# Mutating a minibinder against ribosomal RNA large subunit methyltransferase H

The target was ribosomal RNA large subunit methyltransferase H from Alphaproteobacteria.

Target sequence: MRLIISAIGLLKKGPESELVADYLKRLRGQAKQIGISHIDILEAKERTSGDDKKNLEAELLISQIPSNRKLIALDEHGRHITSRELANLVQKNLDQGVQNLCFVIGGADGLSEIVLELAEDKICLGKMTWPHQLVRVMLIEQLWRGVSILTNHPYHRD

Starting minibinder sequence: NRDEREAVKQQLYDLFEANSPNEKLQRIAKRAIDVFVRIVERSDDDDDEDEELVNIYVAFAKVLFPDISPDEVRELLRSLAAAIRAERRQ

Predicted complex (target, then binder):
């Protein structure tokens, strides 16, 4: 199975990009044990203005993913999930033979209805409002934690 | 002209319907065309920007409809942009 993160915004070199790189390296190191062959982060440039910014960003996000996929939207109105629920979500898609598991992260204004209607699931990484670039960092950390749970790696402690 | 725009939109809709019986995907694709139209209407006449937008929407359509002809989608989107631009010159 491939894990794909399609996200609005280019991460500048700095603390966020370093954290993403570190967690992505750890995640790749363990993910093959459970059948996750590739993990890709696809970035799209944030649109700066206009009434249709979110809609154009939605088409950009979708244009970057394979047509044979399961689509999960990160949305502030999505269901709140635990780290174990994210681990179970990953395992469920592995068991179902999903070829591409795709997470989408919108820009500063969030996701348009186009993406939300296409999504198989909508999740939220907590009740607080987060900067969209930080959501990417948190998602990669939680995916690493999820694989740690699935592989009994000591990173996750109950 | 307005009639030309609507004719090209209908050809796009017919192409989407021909490539999937999934009414949800058809509806999403039709709404995306409405977004395309609004972006072209609100932008300056710029052939390079129109072509960039066309390429995004061709890729988007291919994701929704894996068997759709990207060349047919591209040609119809170019015709749609041209029809919108023609209306603005009047």
């Amino acid at each position: 199975m491939r894990l794909i993160i399609s996200a609005i915004g280019l991460l500048k070199k700095g603390p966020e990009s370093e954290l993403v790189a570190d967690y992505l390296k750890r995640l790749r190191g363990q993910a093959k044990q459970i059948g996750i062959s590739h993990i890709d982060i696809l970035e799209a440039k944030e649109r700066t203005s206009g009434d249709d910014k979110k809609n154009l960003e939605a088409e950009l996000l979708i244009s970057q993913i394979p047509s044979n996929r399961k689509l999960i939207a990160l949305d502030e109105h999505g269901r709140h999930i635990t780290s174990r629920e994210l681990a179970n979500l990953v395992q469920k898609n592995l068991d179902q033979g999903v070829q591409n598991l795709c997470f989408v992260i919108g820009g500063a204004d969030g996701l348009s209805e186009i993406v939300l209607e296409l999504a198989e699931d909508k999740i939220c990484l907590g009740k607080m409002t987060w900067p969209h670039q930080l959501v990417r960092v948190m998602l990669i950390e939680q995916l690493w934690r999820g694989v740690s749970i699935l592989t009994n790696h000591p990173y996750h402690r109950d | 002209n307005r009639d030309e725009r609507e004719a090209v939109k209908q050809q796009l809709y017919d192409l989407f319907e021909a490539n999937s019986p999934n009414e949800k995907l058809q509806r999403i694709a039709k709404r995306a065309i409405d977004v395309f139209v609004r972006i072209v209407e609100r932008s300056d006449d710029d052939d390079d920007e129109d072509e960039e937008l066309v390429n995004i929407y061709v890729a988007f359509a291919k994701v929704l409809f894996p068997d759709i002809s990207p060349d047919e989608v591209r040609e119809l989107l170019r015709s749609l942009a041209a029809a919108i631009r023609a209306e603005r010159r009047q």

Nothing here was measured at the bench; every structure and every effect on binding was computed.

## Candidate 1: V35T

V35, on helix 2 of the binder, lay against the target's D52 and N55. Placing threonine there shifted predicted binding strongly for the better, and this candidate replaced the starting design as the baseline.

T35 kept both neighbours, and the binder's Y57 picked up a contact with target L56. Threonine is nearly the same shape as valine but trades a methyl for a hydroxyl, which probably suited a site beside an aspartate and an asparagine.

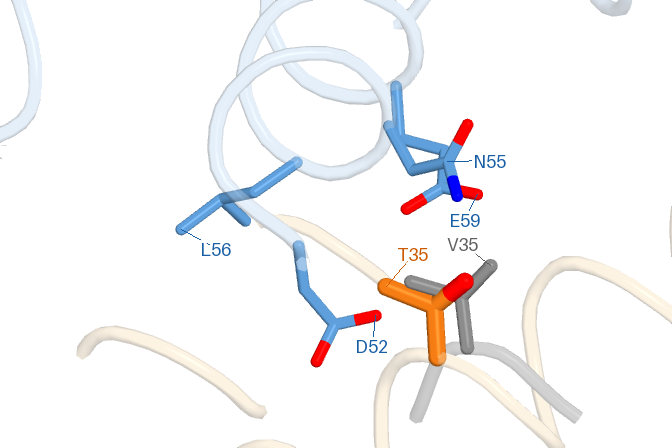
V35T beside target D52, N55, L56 and E59, with the old side chain in gray, the new one in orange and target residues in blue. Here and below, any dashes link polar atoms that lie close in one sampled model; the description keeps to bonds found in a majority of the models.

## Candidate 2: Y57S

Y57, on binder helix 3, leaned on target L56 and E59 and hydrogen-bonded to the latter. With serine in its place, the prediction was for improved binding relative to the baseline, and Y57S was carried forward.

S57 only grazed E59, but the binder's I56 regained contacts with target L56 and E59 that it had made in the starting design. The bulky ring may have hindered the seating of helix 3 by more than its hydrogen bond was worth.

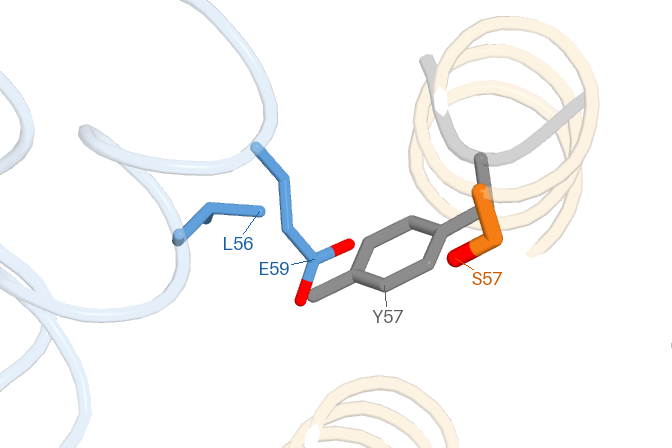
Y57S with target L56 and E59.

## Candidate 3: I39M and V63L

Two branched binder residues changed together: I39 on helix 2, which touched target D52 and L56, and V63 on helix 3, which touched target I62 and S63 and made a backbone hydrogen bond to S67. Against the baseline, the pair lost heavily on predicted binding and was dropped.

The binder could no longer be placed reliably on the target, so there were no new contacts to interpret. Either longer side chain might have crowded its site, but the blame could not be divided between them.

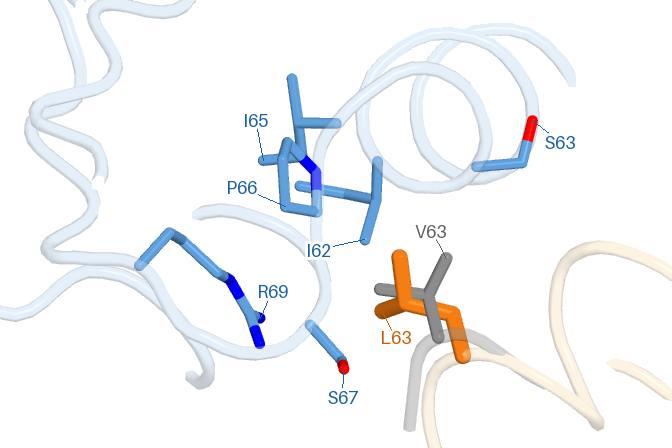
V63L with target I62, S63, I65, P66, S67 and R69.

## Candidate 4: A32G

The binder's A32, on helix 2, rested against target E59. When glycine was introduced, the modelled binding loosened, so alanine stayed.

G32 hardly reached E59. Losing the methyl probably cost a small but useful contact, and glycine's flexibility may also have made the helix less stable.

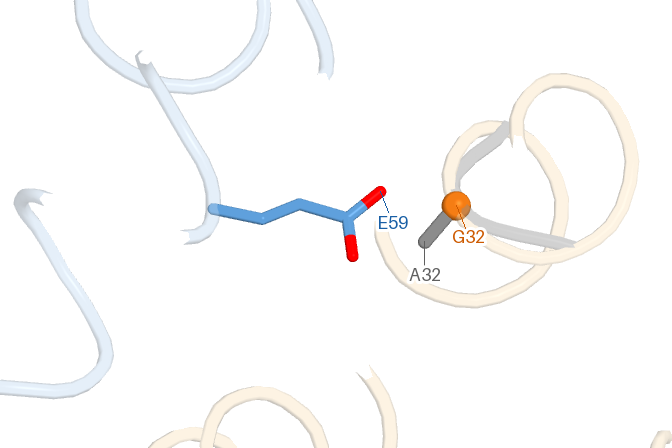
A32G with target E59.

## Candidate 5: A59G

The binder's A59, on helix 3, made only glancing contact with target S63. Changing it to glycine did essentially nothing to predicted binding, and the baseline stood.

G59 brushed S63 just as lightly, suggesting that this methyl contributed little to the interface.

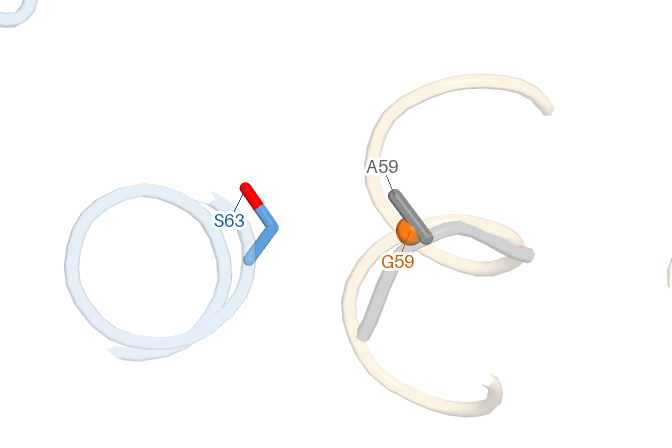
A59G with target S63.

## Candidate 6: R31I and V63N

On binder helix 2, R31 formed a salt bridge with target E117. On helix 3, V63 sat against target I62 and S63, with a backbone hydrogen bond to S67. The predicted affinity of the R31I and V63N variant came out ahead of the baseline, and both mutations were kept.

I31 gave up the salt bridge for a hydrophobic contact with target I114. N63 preserved the valine's contacts and added hydrogen bonds to target R69 and to the backbone of I62 and I65. The binder's F60 also gained a backbone hydrogen bond to target S63, while its P66 eased away from target S67.

An amide is a plausible partner for backbone groups exposed where a target helix runs into a loop, as isoleucine is for a nonpolar patch. Either mutation, or both, could have supplied the gain.

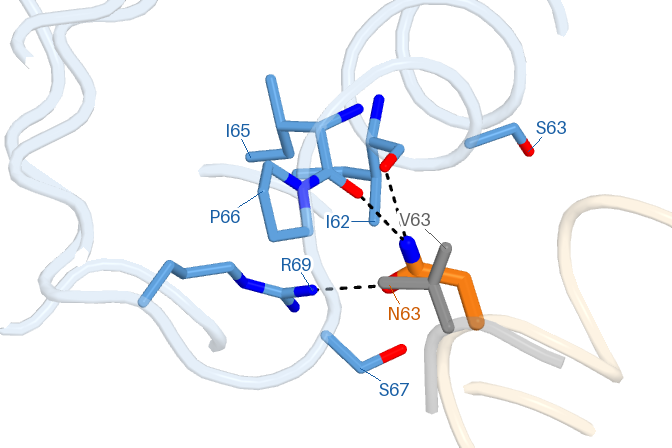
V63N among target I62, S63, I65, P66, S67 and R69.

## Candidate 7: S57G

S57, on binder helix 3, only skimmed target E59. Glycine at this position left predicted binding where it was, and serine was retained.

G57 was similarly peripheral, and a new contact between binder L53 and target L56 brought no evident benefit. This suggested that the earlier gain came from removing tyrosine, with little owed to the serine hydroxyl.

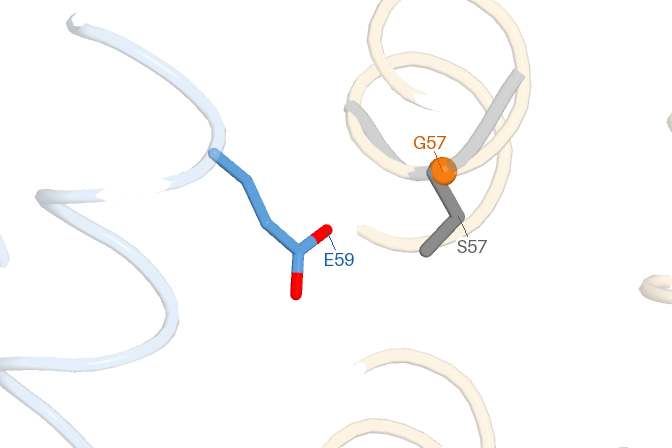
S57G with target E59.

## Candidate 8: R42S

R42, on binder helix 2, formed salt bridges with target D51 and D52. For R42S, the computed verdict was unchanged binding, and the baseline kept its arginine.

S42 had no lasting contact with the target. The lost bridges involved a target loop and may have been exposed to water, where ion pairs often yield little net energy.

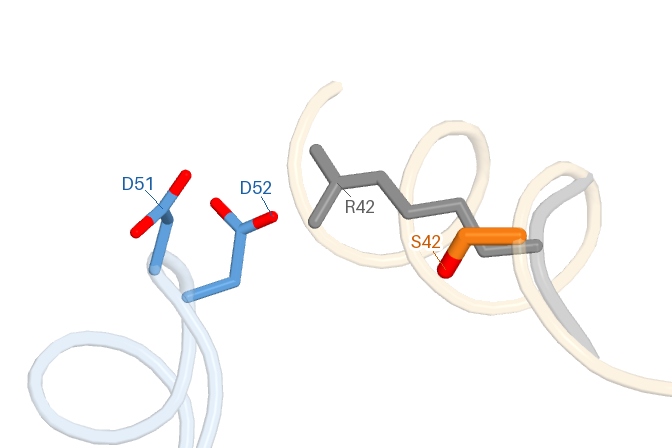
R42S with target D51 and D52.

## Candidate 9: D71A

D71 lay on binder helix 4 and had no consistent partner on the target. Against the baseline, D71A was a likely tie in predicted binding and was not adopted.

Alanine found no partner either, so the missing charge was presumably too far from the interface to matter.

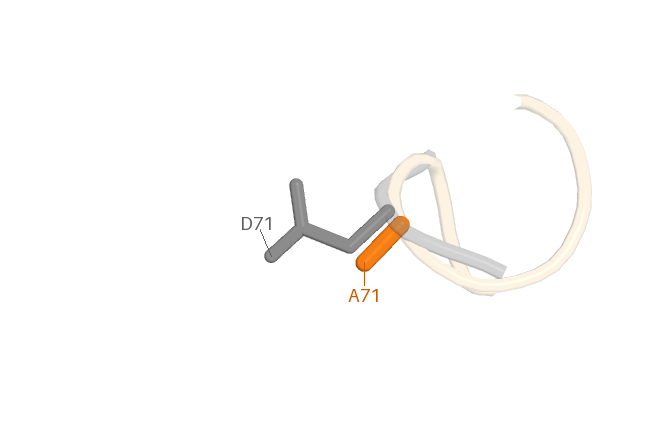
D71A, with no target residue near enough to be drawn.

## Candidate 10: E52Y

The binder's E52, on helix 3, was salt-bridged to target R47. Introducing tyrosine left modelled binding steady, and the baseline did not change.

Y52 hydrogen-bonded to target E46 instead. Binder L53 came against target L56, while binder R42 lost its bridge to target D51. These exchanges may have cancelled, or each may have been worth little.

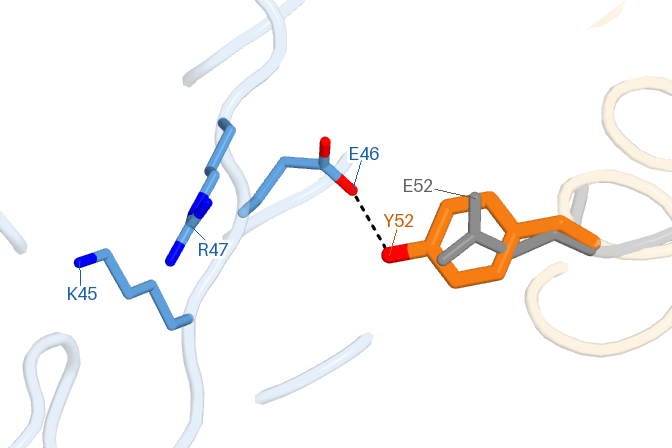
E52Y with target K45, E46 and R47.

## Candidate 11: S57T

This mutation added a methyl to the binder's S57, which was scarcely in contact with target E59. It had essentially no effect on predicted binding and was set aside.

T57 engaged E59 no more closely. With glycine, serine and threonine all comparable, this helix 3 position seemed mainly to need something small.

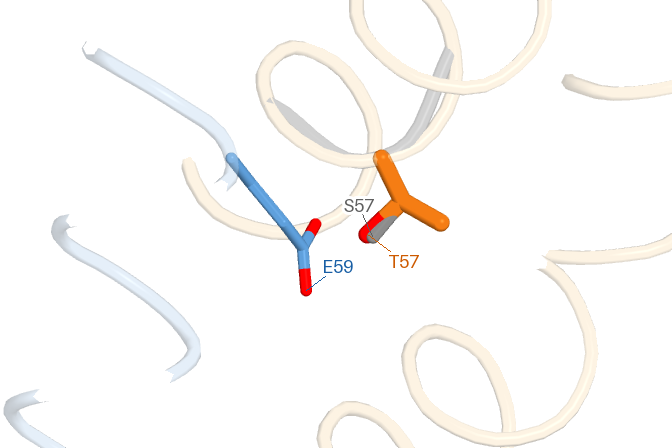
S57T with target E59.

## Candidate 12: A32H

In the current baseline, A32 on binder helix 2 touched target E59 only lightly. The predicted affinity of the A32H variant came out behind, and alanine was kept.

H32 lay against E59 and hydrogen-bonded to it, while binder N63 and L64 gained contacts with target S67 and I62, respectively. However, binder I28 lost target I114, R42 lost its bridge to target D51, and F60 lost its backbone hydrogen bond to target S63. Changes so widely spread suggested that the ring had shifted the binder's seating. Since glycine had also fared worse, alanine appeared to be about the size this site accommodated.

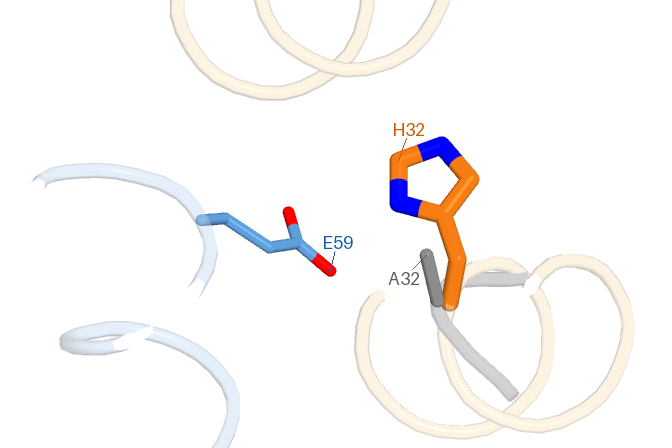
A32H with target E59.

## Candidate 13: E52Q

Glutamine preserved the shape of the binder's E52 while removing the charge that paired with target R47. Placed in the baseline, it did not move predicted binding and was not carried forward.

Q52 made no persistent target contact. As with tyrosine, binder L53 met target L56 and binder R42 let go of target D51. Both substitutions implied that the bridge to R47 was dispensable.

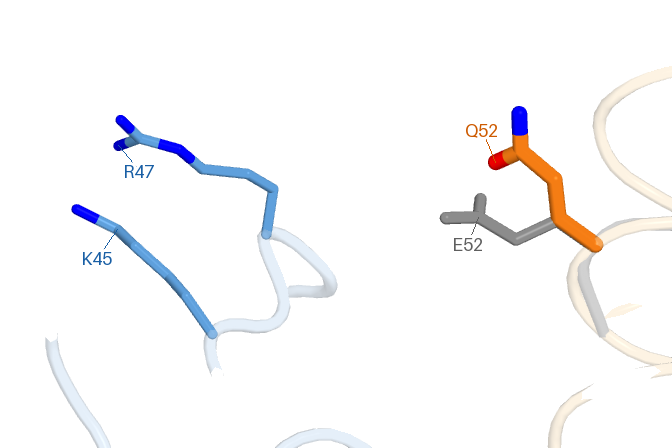
E52Q with target K45 and R47.

## Candidate 14: K24E and N63S

K24, on binder helix 2, lay along target E117 and hydrogen-bonded to its backbone. N63, on helix 3, touched target I62 and S63 and made hydrogen bonds with I62, I65, S67 and R69. For K24E with N63S, the prediction was weakened binding relative to the baseline, and neither was kept.

E24 put a negative charge close to E117. The new serine still bonded to target R69 and the I62 backbone, but no longer to I65 or S67. Binder F60 lost its backbone bond to target S63, although binder P66 returned to target S67. Charge repulsion and a thinner hydrogen-bond network were both plausible causes, and this candidate could not separate them.

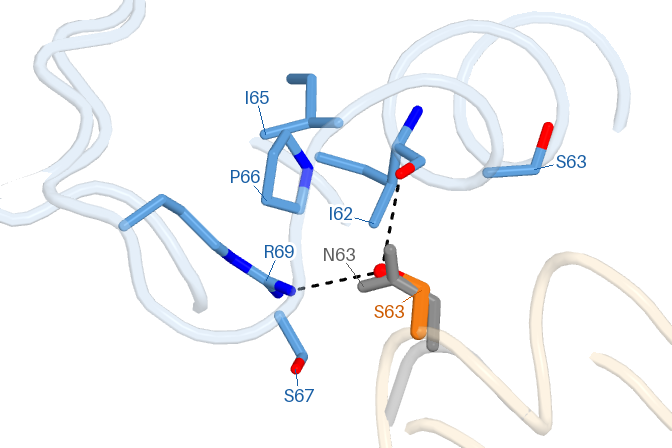
N63S with target I62, S63, I65, P66, S67 and R69.

## Candidate 15: I28V

I28, on binder helix 2, nestled against target I114 and L118. Shortening it to valine gave a probable tie with the baseline on computed binding, so isoleucine remained.

V28 reached both residues and also touched target E117, while binder K24 stopped resting against E117. The smaller side chain apparently covered the hydrophobic patch well enough.

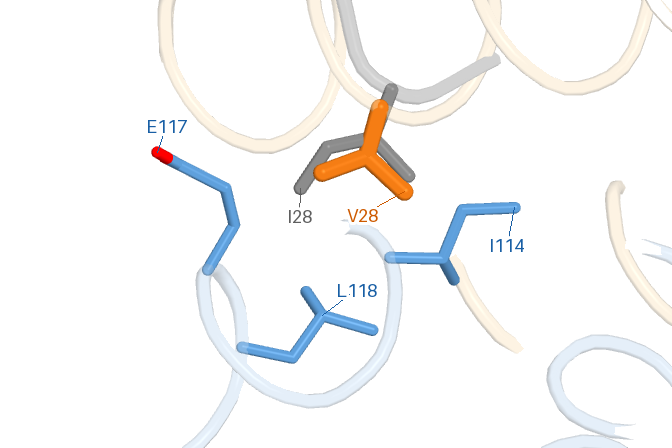
I28V with target I114, E117 and L118.

## Candidate 16: P66A

The binder's P66, in the loop after helix 3, just brushed target S67. With alanine introduced, predicted binding held steady, and the baseline was left as it was.

A66 had no stable contact with the target. Binder N63 exchanged its backbone hydrogen bond to target S67 for simple packing, and binder K24 lost its packing against target E117. These adjustments seemed to matter little overall.

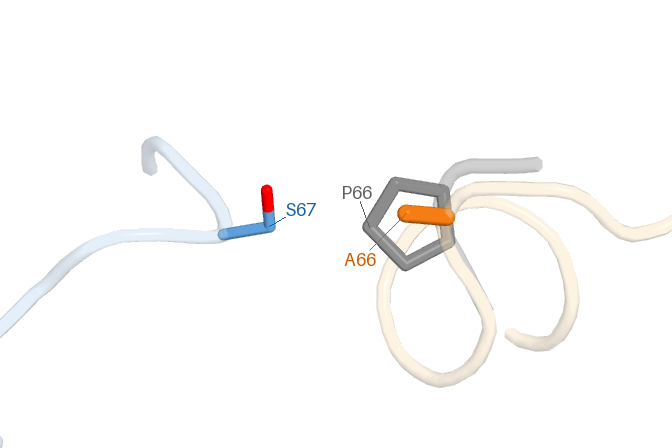
P66A with target S67.

## The design carrying R31I, V35T, Y57S and V63N

The best design overall was candidate 6, which combined these four mutations. It was predicted to bind far better than the starting design, and its interface was modelled with confidence.

Final sequence: NRDEREAVKQQLYDLFEANSPNEKLQRIAKIAIDTFVRIVERSDDDDDEDEELVNISVAFAKNLFPDISPDEVRELLRSLAAAIRAERRQ

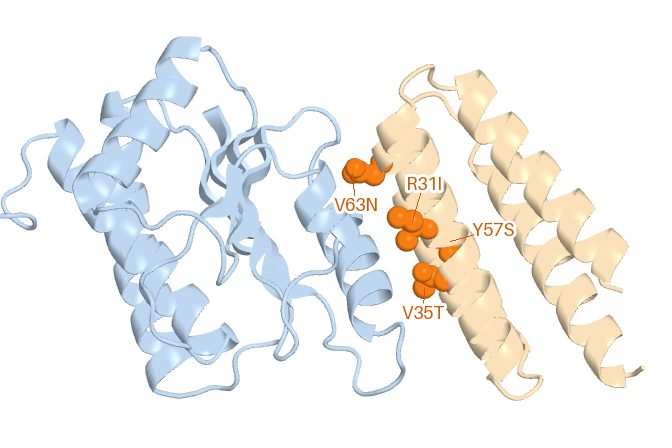
The whole final complex, with the target in pale blue, the binder in pale orange and the side chains that differ from the start as orange spheres.

## What the target wanted from a binder

The predictions favored an interface carried by binder helices 2 and 3, with nonpolar side chains facing the target's hydrophobic residues. Binder I28, I31, F60 and L64 between them covered target I62, I114 and L118, while binder I56 met target L56 and L60. Valine served equally at position 28; positions 56, 60 and 64 were never varied.

Opposite polar groups, compact polar residues were favored. The clearest case was threonine at binder position 35, which hydrogen-bonded to target N55 in the final model. Asparagine at 63 engaged the target from I62 to R69, although its benefit was never separated from that of R31I. The models also preferred alanine at 32 and a small residue at 57.

Binder K24 and R27 faced target E117, and R38 paired with target D52, but none was tested alone. The salt bridges from binder positions 42 and 52 could each be given up without predicted cost, and positions 59, 66 and 71 tolerated the substitutions tried.

The predictions argued against tyrosine at 57 and against glycine or histidine at 32, even though both rings offered a hydrogen bond to target E59. They also disfavored K24E combined with N63S and, most strongly, I39M combined with V63L.